Target, the HicA protein: MTVFKSRKVVSSLKRKGFVEEPRDHMTYTLCDEDGKLTTIWTKVSHNGQDINKYLIKQMSNQTRLSKEDFEDLINCPLSKEMYYKKLRDKGLL

Starting design, a nanobody (VHH): DVQLQESGGGLVQAGGSLRLSCAASGSIDDFSMLGWWRQAPGKEREFVARIFDSGNTKLADSVKGRFTISIDSAENTLALQMNRLKPEDTAVYYCFAVFSRKYWGQGTQVTVSS

Predicted structure:
Amino acid sequence: MTVFKSRKVVSSLKRKGFVEEPRDHMTYTLCDEDGKLTTIWTKVSHNGQDINKYLIKQMSNQTRLSKEDFEDLINCPLSKEMYYKKLRDKGLL
Amino acid sequence: DVQLQESGGGLVQAGGSLRLSCAASGSIDDFSMLGWWRQAPGKEREFVARIFDSGNTKLADSVKGRFTISIDSAENTLALQMNRLKPEDTAVYYCFAVFSRKYWGQGTQVTVSS
């Protein structure tokens, strides 16, 4: 059963082009390849709770990825460049 | 907070070259993306170039083959080498950085005379 530490998810999102905004949750909004903010975003709770399989599925949907691709985004095999390409191929960028 | 400061702008004749620099208050290796936008009088800001932490670069079509973006980690600067300048390149050039937040510099004027 895959579980991520919150800090790992946050660190990975920041390196993959997401910009952090503190609200009722920590909000992470994707910058496009030109540095413009997009409407693609996800969130992580302030309390640092582990990211379980339910939250992984929720975040994968929000980032427009399959669960497997989202896990690869966090664990590194899916690079920022590959993520942008997947989004372009779907017409979302 | 991260501060960005551009330098190297100025007046140059068409066909000439300029090199812009952007100094950062934090480590330049910590950003996921660094880049340049420009704004000509009466126009909206437009993308010029960006570089990812991976080294992957993108340039606007209007500057491909003439401009080069690079990072100098030893000097902790982002650079934009601008060759074969045209009057259409006249603008205020801004550097930007993305990591935890998006940051902009104050801008540097580039004027290309005919």

The site comprised the target's helical residues K14, R15, K80, E81 and Y84, strand residues F18 to E20, and loop residues G17 and C31 to L37. The binder met it with all three CDRs and with framework residues W37 and F47. Numbering is sequential along each chain, not by an antibody scheme. All structures and changes in binding were computed, and none was measured.

## Mutant 1

Substituting K to L at position 102, in CDR3, greatly improved predicted binding. The lysine had hydrogen-bonded to the backbone of target G35, whereas leucine only grazed target V19, G35 and L37. The binder's W37 also stopped packing on target K36. Such light contacts hardly explain the gain, though leucine may have suited these nonpolar neighbors better than a charge. The substitution was carried forward.

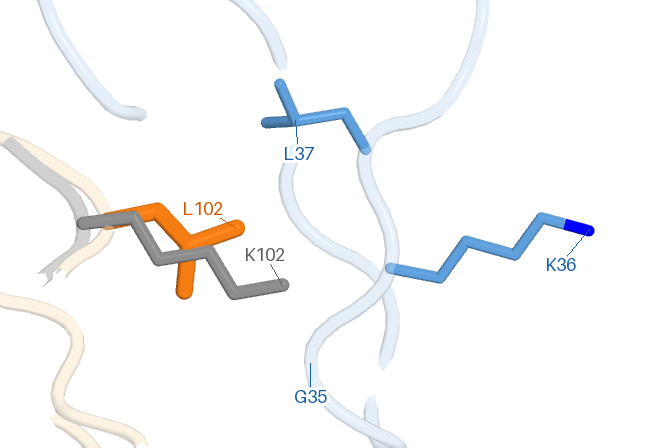
K to L at position 102, with the old side chain in gray, the new one in orange, and target G35, K36 and L37 in blue. Only one of the repeated predictions is pictured each time, with dashes for its possible hydrogen bonds; the text counts only contacts that most of the models share.

## Mutant 2

With S to V at position 32, in CDR1, the design ranked far higher again. Serine's backbone hydrogen bond to target K80 gave way to valine packing on target R15 and K80. Both have long hydrocarbon stems, which probably welcomed a small nonpolar partner. The gain came although binder M33 and F52 lost packing on target E33 and K80, respectively, and binder D53 drew near the like-charged target E81. The best design so far now carried V32 and L102.

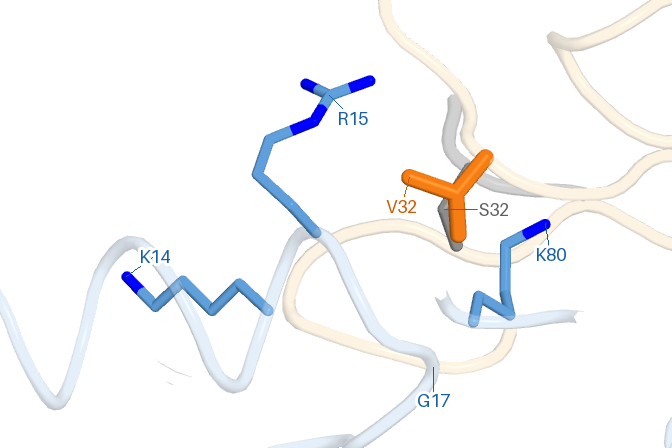
S to V at position 32, with target K14, R15, G17 and K80.

## Mutant 3

S to Y at position 100, in CDR3, reduced predicted binding. Tyrosine kept the packing on target K14 and the backbone-to-backbone hydrogen bond with target E20, but lost serine's additional hydrogen bond to E20. Binder V32 also came off target K80, while binder M33 regained target E33. A short hydroxyl side chain seemed better placed to reach E20, and serine was retained.

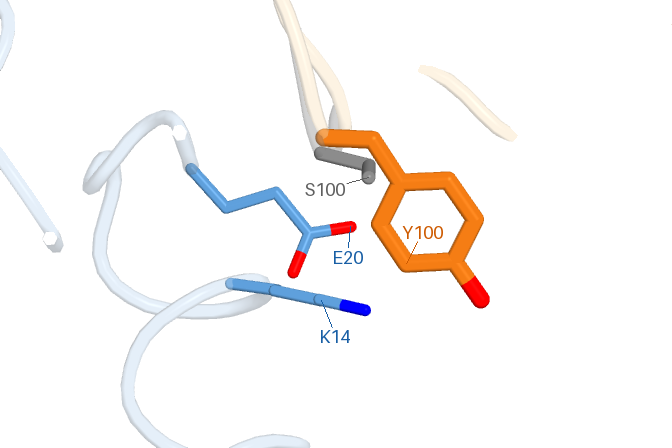
S to Y at position 100, with target K14 and E20.

## Mutant 4

The mutant with D to R at position 53, in CDR2, was predicted to bind far more weakly than the best design so far. Aspartate had formed salt bridges with target R15 and K80. No reliable pose emerged for the arginine mutant, but a positive charge beside those basic residues would plausibly replace attraction with repulsion. It was discarded.

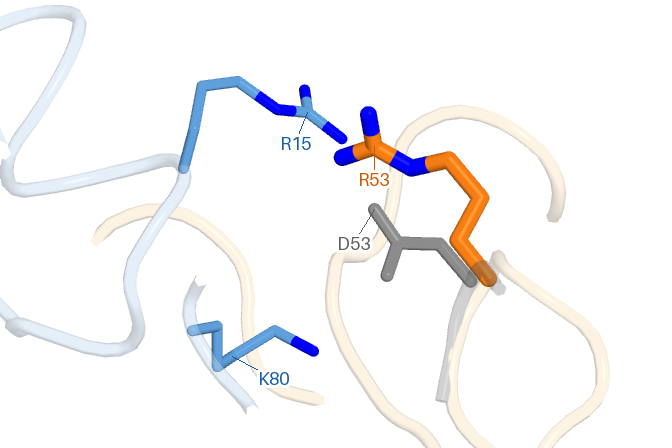
D to R at position 53, overlaid on the earlier design's pose, with target R15 and K80.

## Mutant 5

Changing F to Y at position 52, also in CDR2, was expected to hurt binding greatly. Phenylalanine had packed on target E33, E81 and Y84, and the mutant could not be placed with confidence. Tyrosine adds only a hydroxyl, so the site may have lacked room or a suitable partner for it. Phenylalanine stayed.

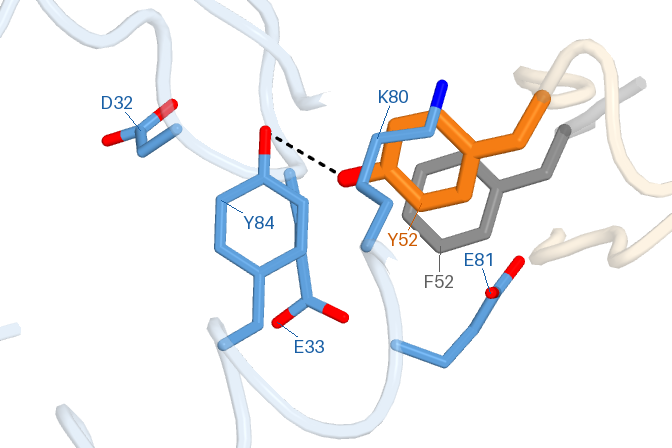
F to Y at position 52, with target D32, E33, K80, E81 and Y84.

## Mutant 6

V to N at position 32 ranked far below the best design so far. Asparagine still packed on target K80 and gained a hydrogen bond to the backbone of target K14, but gave up the packing on target R15. On target E33, binder M33 gained packing and binder R50 lost it. The new hydrogen bond apparently did not repay the loss of nonpolar contact, and valine was kept.

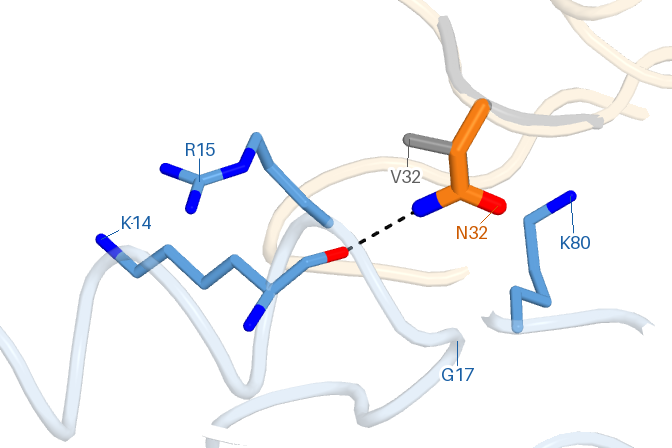
V to N at position 32, with target K14, R15, G17 and K80.

## Mutant 7

For K to F's place, that is, F to K at position 52, predicted binding was sharply reduced. Lysine might in principle have paired with target E33 or E81, yet the resulting pose was uncertain. A flexible, charged chain was probably a poor replacement for a flat ring lying against these residues and target Y84. The mutant was dropped.

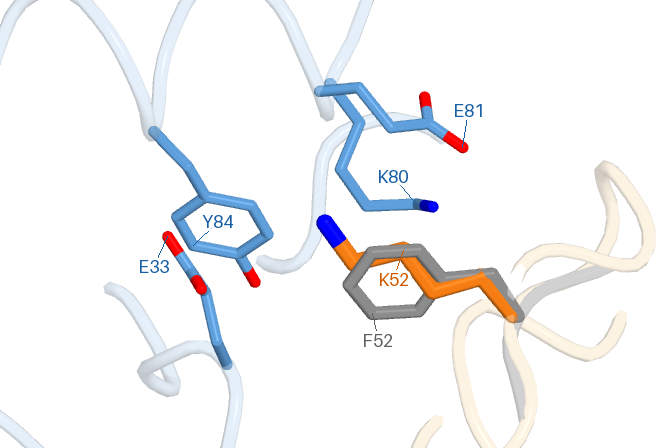
F to K at position 52, overlaid on the earlier design's pose, with target E33, K80, E81 and Y84.

## Mutant 8

F to L at position 52 was expected to reduce affinity substantially. Leucine packed on target E81 but no longer on E33 or Y84. Binder D53 lost its salt bridge with target R15, although binder M33 picked up packing on target E33. Hydrophobicity alone thus seemed insufficient without the reach and shape of the ring, and F52 remained.

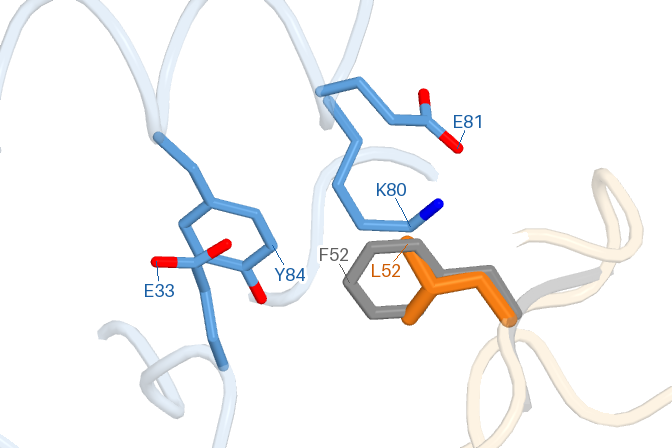
F to L at position 52, with target E33, K80, E81 and Y84.

## Mutant 9

The design ranked much lower with F to S at position 96, in CDR3. Phenylalanine had rested on target G35, and no dependable pose was found without it. Glycine leaves its backbone open to a broad side chain, and serine was presumably too small to cover it. The substitution was not kept.

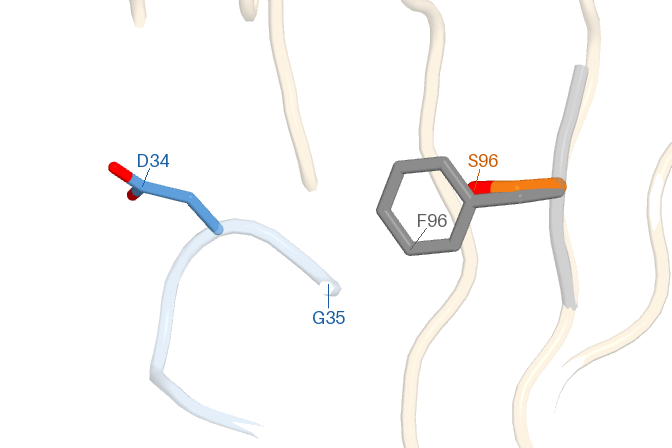
F to S at position 96, overlaid on the earlier design's pose, with target D34 and G35.

## Mutant 10

Substituting K to E at position 58, in CDR2, caused a large drop in predicted binding. Lysine had formed a salt bridge with target D34. The mutant's placement was uncertain, but glutamate would be expected both to remove that bridge and to be repelled by the acidic stretch from target D32 to D34. Lysine was retained.

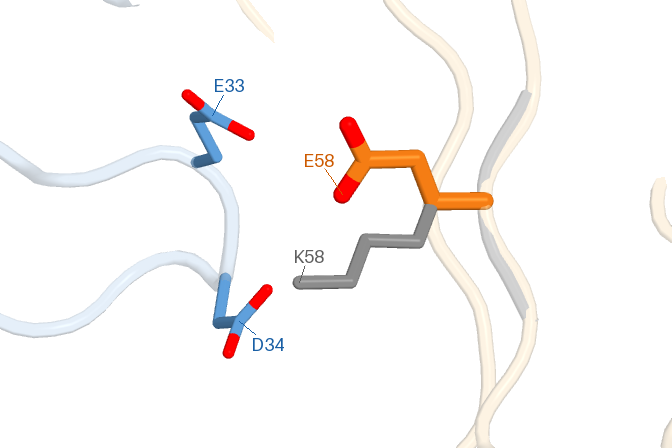
K to E at position 58, overlaid on the earlier design's pose, with target E33 and D34.

## Mutant 11

F to D at position 52 ranked far lower and was set aside. It yielded no trustworthy pose. Aspartate would remove the ring's packing and put a negative charge near target E33 and E81. Together with the tyrosine, lysine and leucine mutants, this suggested a specific need for an unsubstituted aromatic ring.

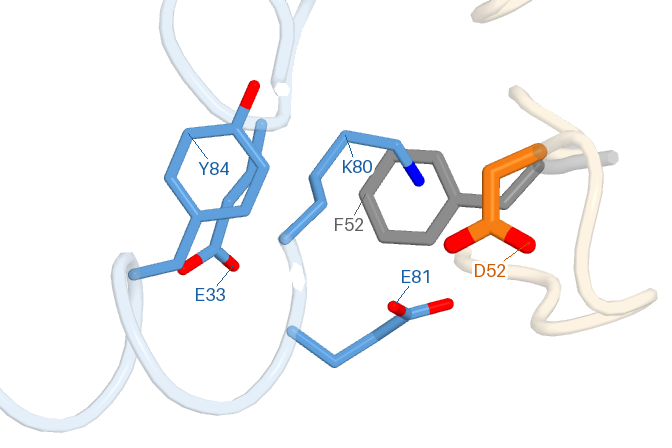
F to D at position 52, overlaid on the earlier design's pose, with target E33, K80, E81 and Y84.

## Mutant 12

With D to S at position 53, the binder was predicted to bind much more weakly. Its pose could not be established. Neutral serine would relieve any repulsion from target E81 but could not form salt bridges with target R15 and K80. Losing the negative charge therefore seemed costly even without reversing it, and aspartate stayed.

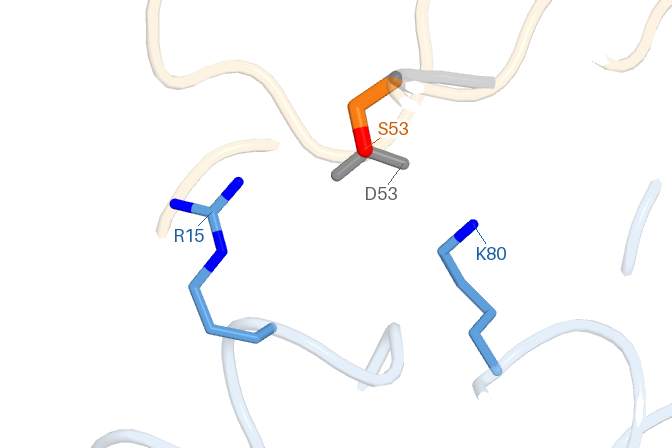
D to S at position 53, overlaid on the earlier design's pose, with target R15 and K80.

## Mutant 13

D to P at position 53 greatly reduced predicted binding. Here too the modelled complex was unreliable. Proline may have strained CDR2, but it shared with arginine and serine a simpler liability: it offered no negative charge to target R15 and K80. It was not adopted.

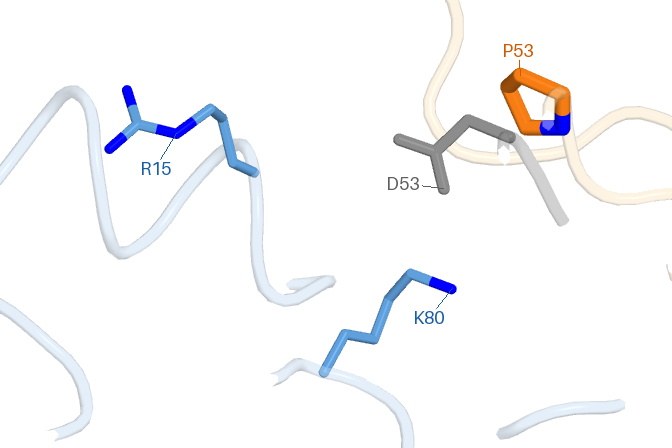
D to P at position 53, with target R15 and K80.

## Mutant 14

R to H at position 50, in CDR2, was expected to hurt binding severely. Arginine had packed on target E33 and hydrogen-bonded to its backbone, whereas the mutant had no well-defined pose. Histidine is shorter and mostly uncharged, so it probably could neither reach as far nor complement this acidic loop. Arginine remained.

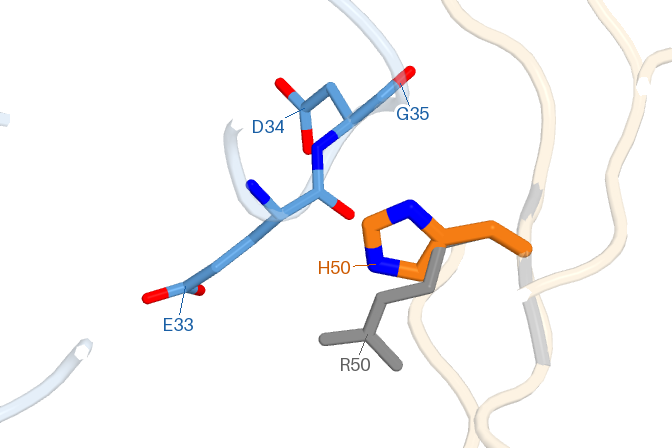
R to H at position 50, overlaid on the earlier design's pose, with target E33, D34 and G35.

## Mutant 15

The mutant with R to G at position 101, in CDR3, ranked far lower. Arginine had only brushed target V19 and E20, and glycine still brushed V19, so the direct contacts explain little. Elsewhere, binder D53 lost its salt bridge with target R15, and binder S100 its packing on target K14. Glycine may have loosened the loop and shifted the interface. R101 was kept.

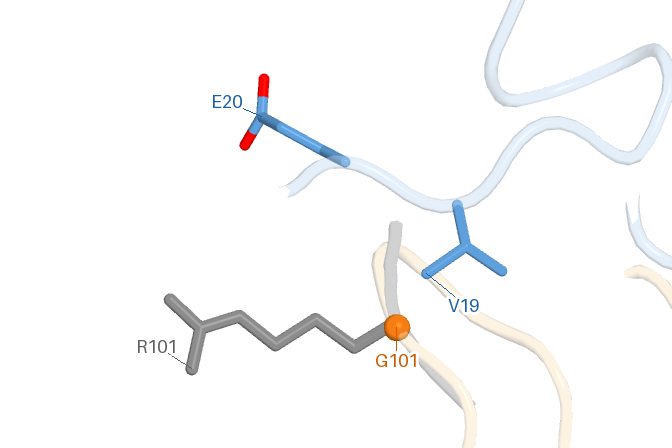
R to G at position 101, with target V19 and E20.

## Mutant 16

Predicted affinity fell steeply with M to G at position 33, in CDR1. Methionine had lain in light contact with target C31 to G35 and Y84, and the mutant could not be positioned reliably. The side chain may have filled space between the target's loop and helix, or helped hold CDR1 in shape. Methionine was retained.

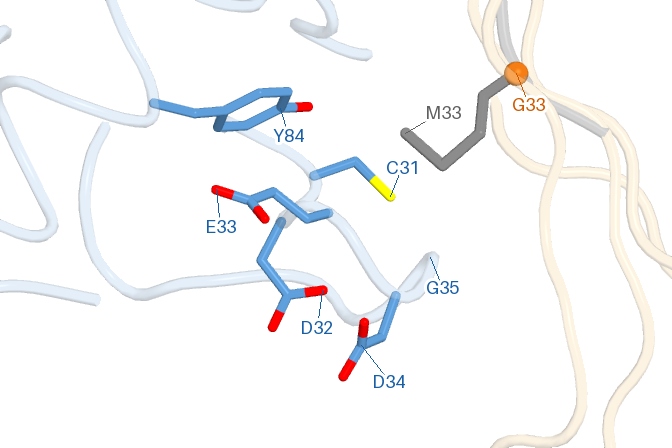
M to G at position 33, overlaid on the earlier design's pose, with target C31 to G35 and Y84.

## Mutant 17

V to E at position 32 was expected to reduce affinity greatly. Glutamate made a salt bridge and a backbone hydrogen bond with target K80, and binder F52 regained packing on K80, but valine's packing on target R15 and K80 was lost. As with serine and asparagine, polar contacts seemed worth less here than a nonpolar fit. Valine stayed.

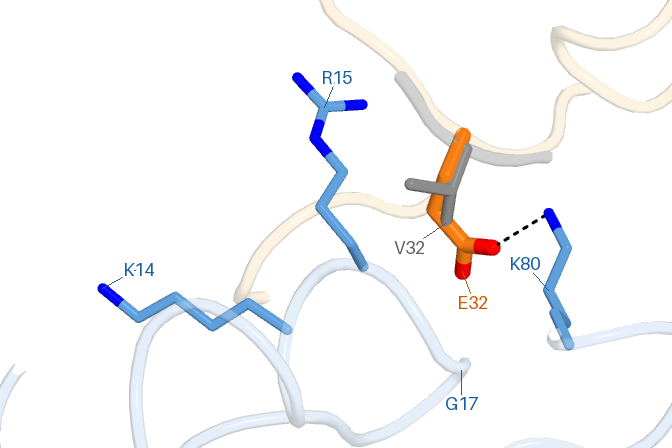
V to E at position 32, with target K14, R15, G17 and K80.

## Mutant 18

L to K at position 102, which restored the starting residue, ranked lower than the best design so far. The hydrogen bond to the backbone of target G35 returned in place of leucine's light contacts with target V19, G35 and L37. Leucine was thus favored with either serine or valine at binder position 32, perhaps because the hydrogen bond did not offset partly shielding a charge from water. L102 was kept.

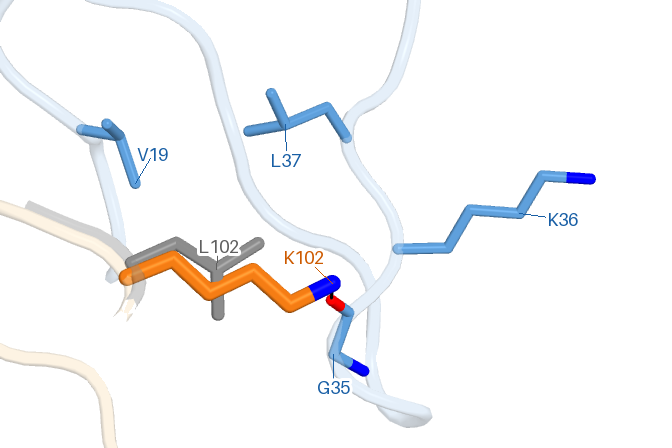
L to K at position 102, with target V19, G35, K36 and L37.

## Final design

The best design overall was mutant 2, combining K to L at position 102 with S to V at position 32. It ranked far above the start, and its interface was predicted with confidence.

Final sequence: DVQLQESGGGLVQAGGSLRLSCAASGSIDDFVMLGWWRQAPGKEREFVARIFDSGNTKLADSVKGRFTISIDSAENTLALQMNRLKPEDTAVYYCFAVFSRLYWGQGTQVTVSS

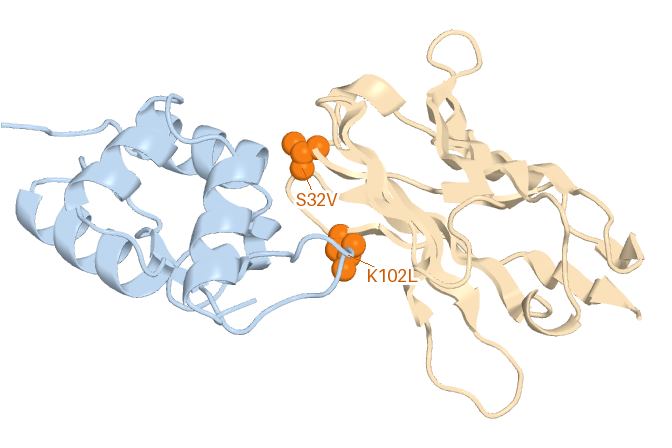
The final complex, with the target in pale blue, the binder in pale orange, and the side chains that differ from the start as orange spheres.

## What the target favored

The predictions favored matched charges at specific points: binder D53 against target R15 and K80, and binder K58 against target D34, with binder R50 reaching the backbone of target E33. They also favored phenylalanine at binder position 52, against target E33, E81 and Y84, and at 96, over target G35. Nonpolar residues were preferred at binder positions 32 (valine) and 102 (leucine), and a small hydroxyl at 100, beside target E20. The binder's W37, F47, S54, V98 and F99 also made contacts but were not varied.

The changes to avoid, by these predictions, were removing or reversing the paired charges, shortening R50, replacing either phenylalanine, and putting tyrosine at 100 or glycine at the lightly touching positions 33 and 101. At binder positions 32 and 102, an added hydrogen bond or salt bridge did not make up for the loss of a nonpolar side chain.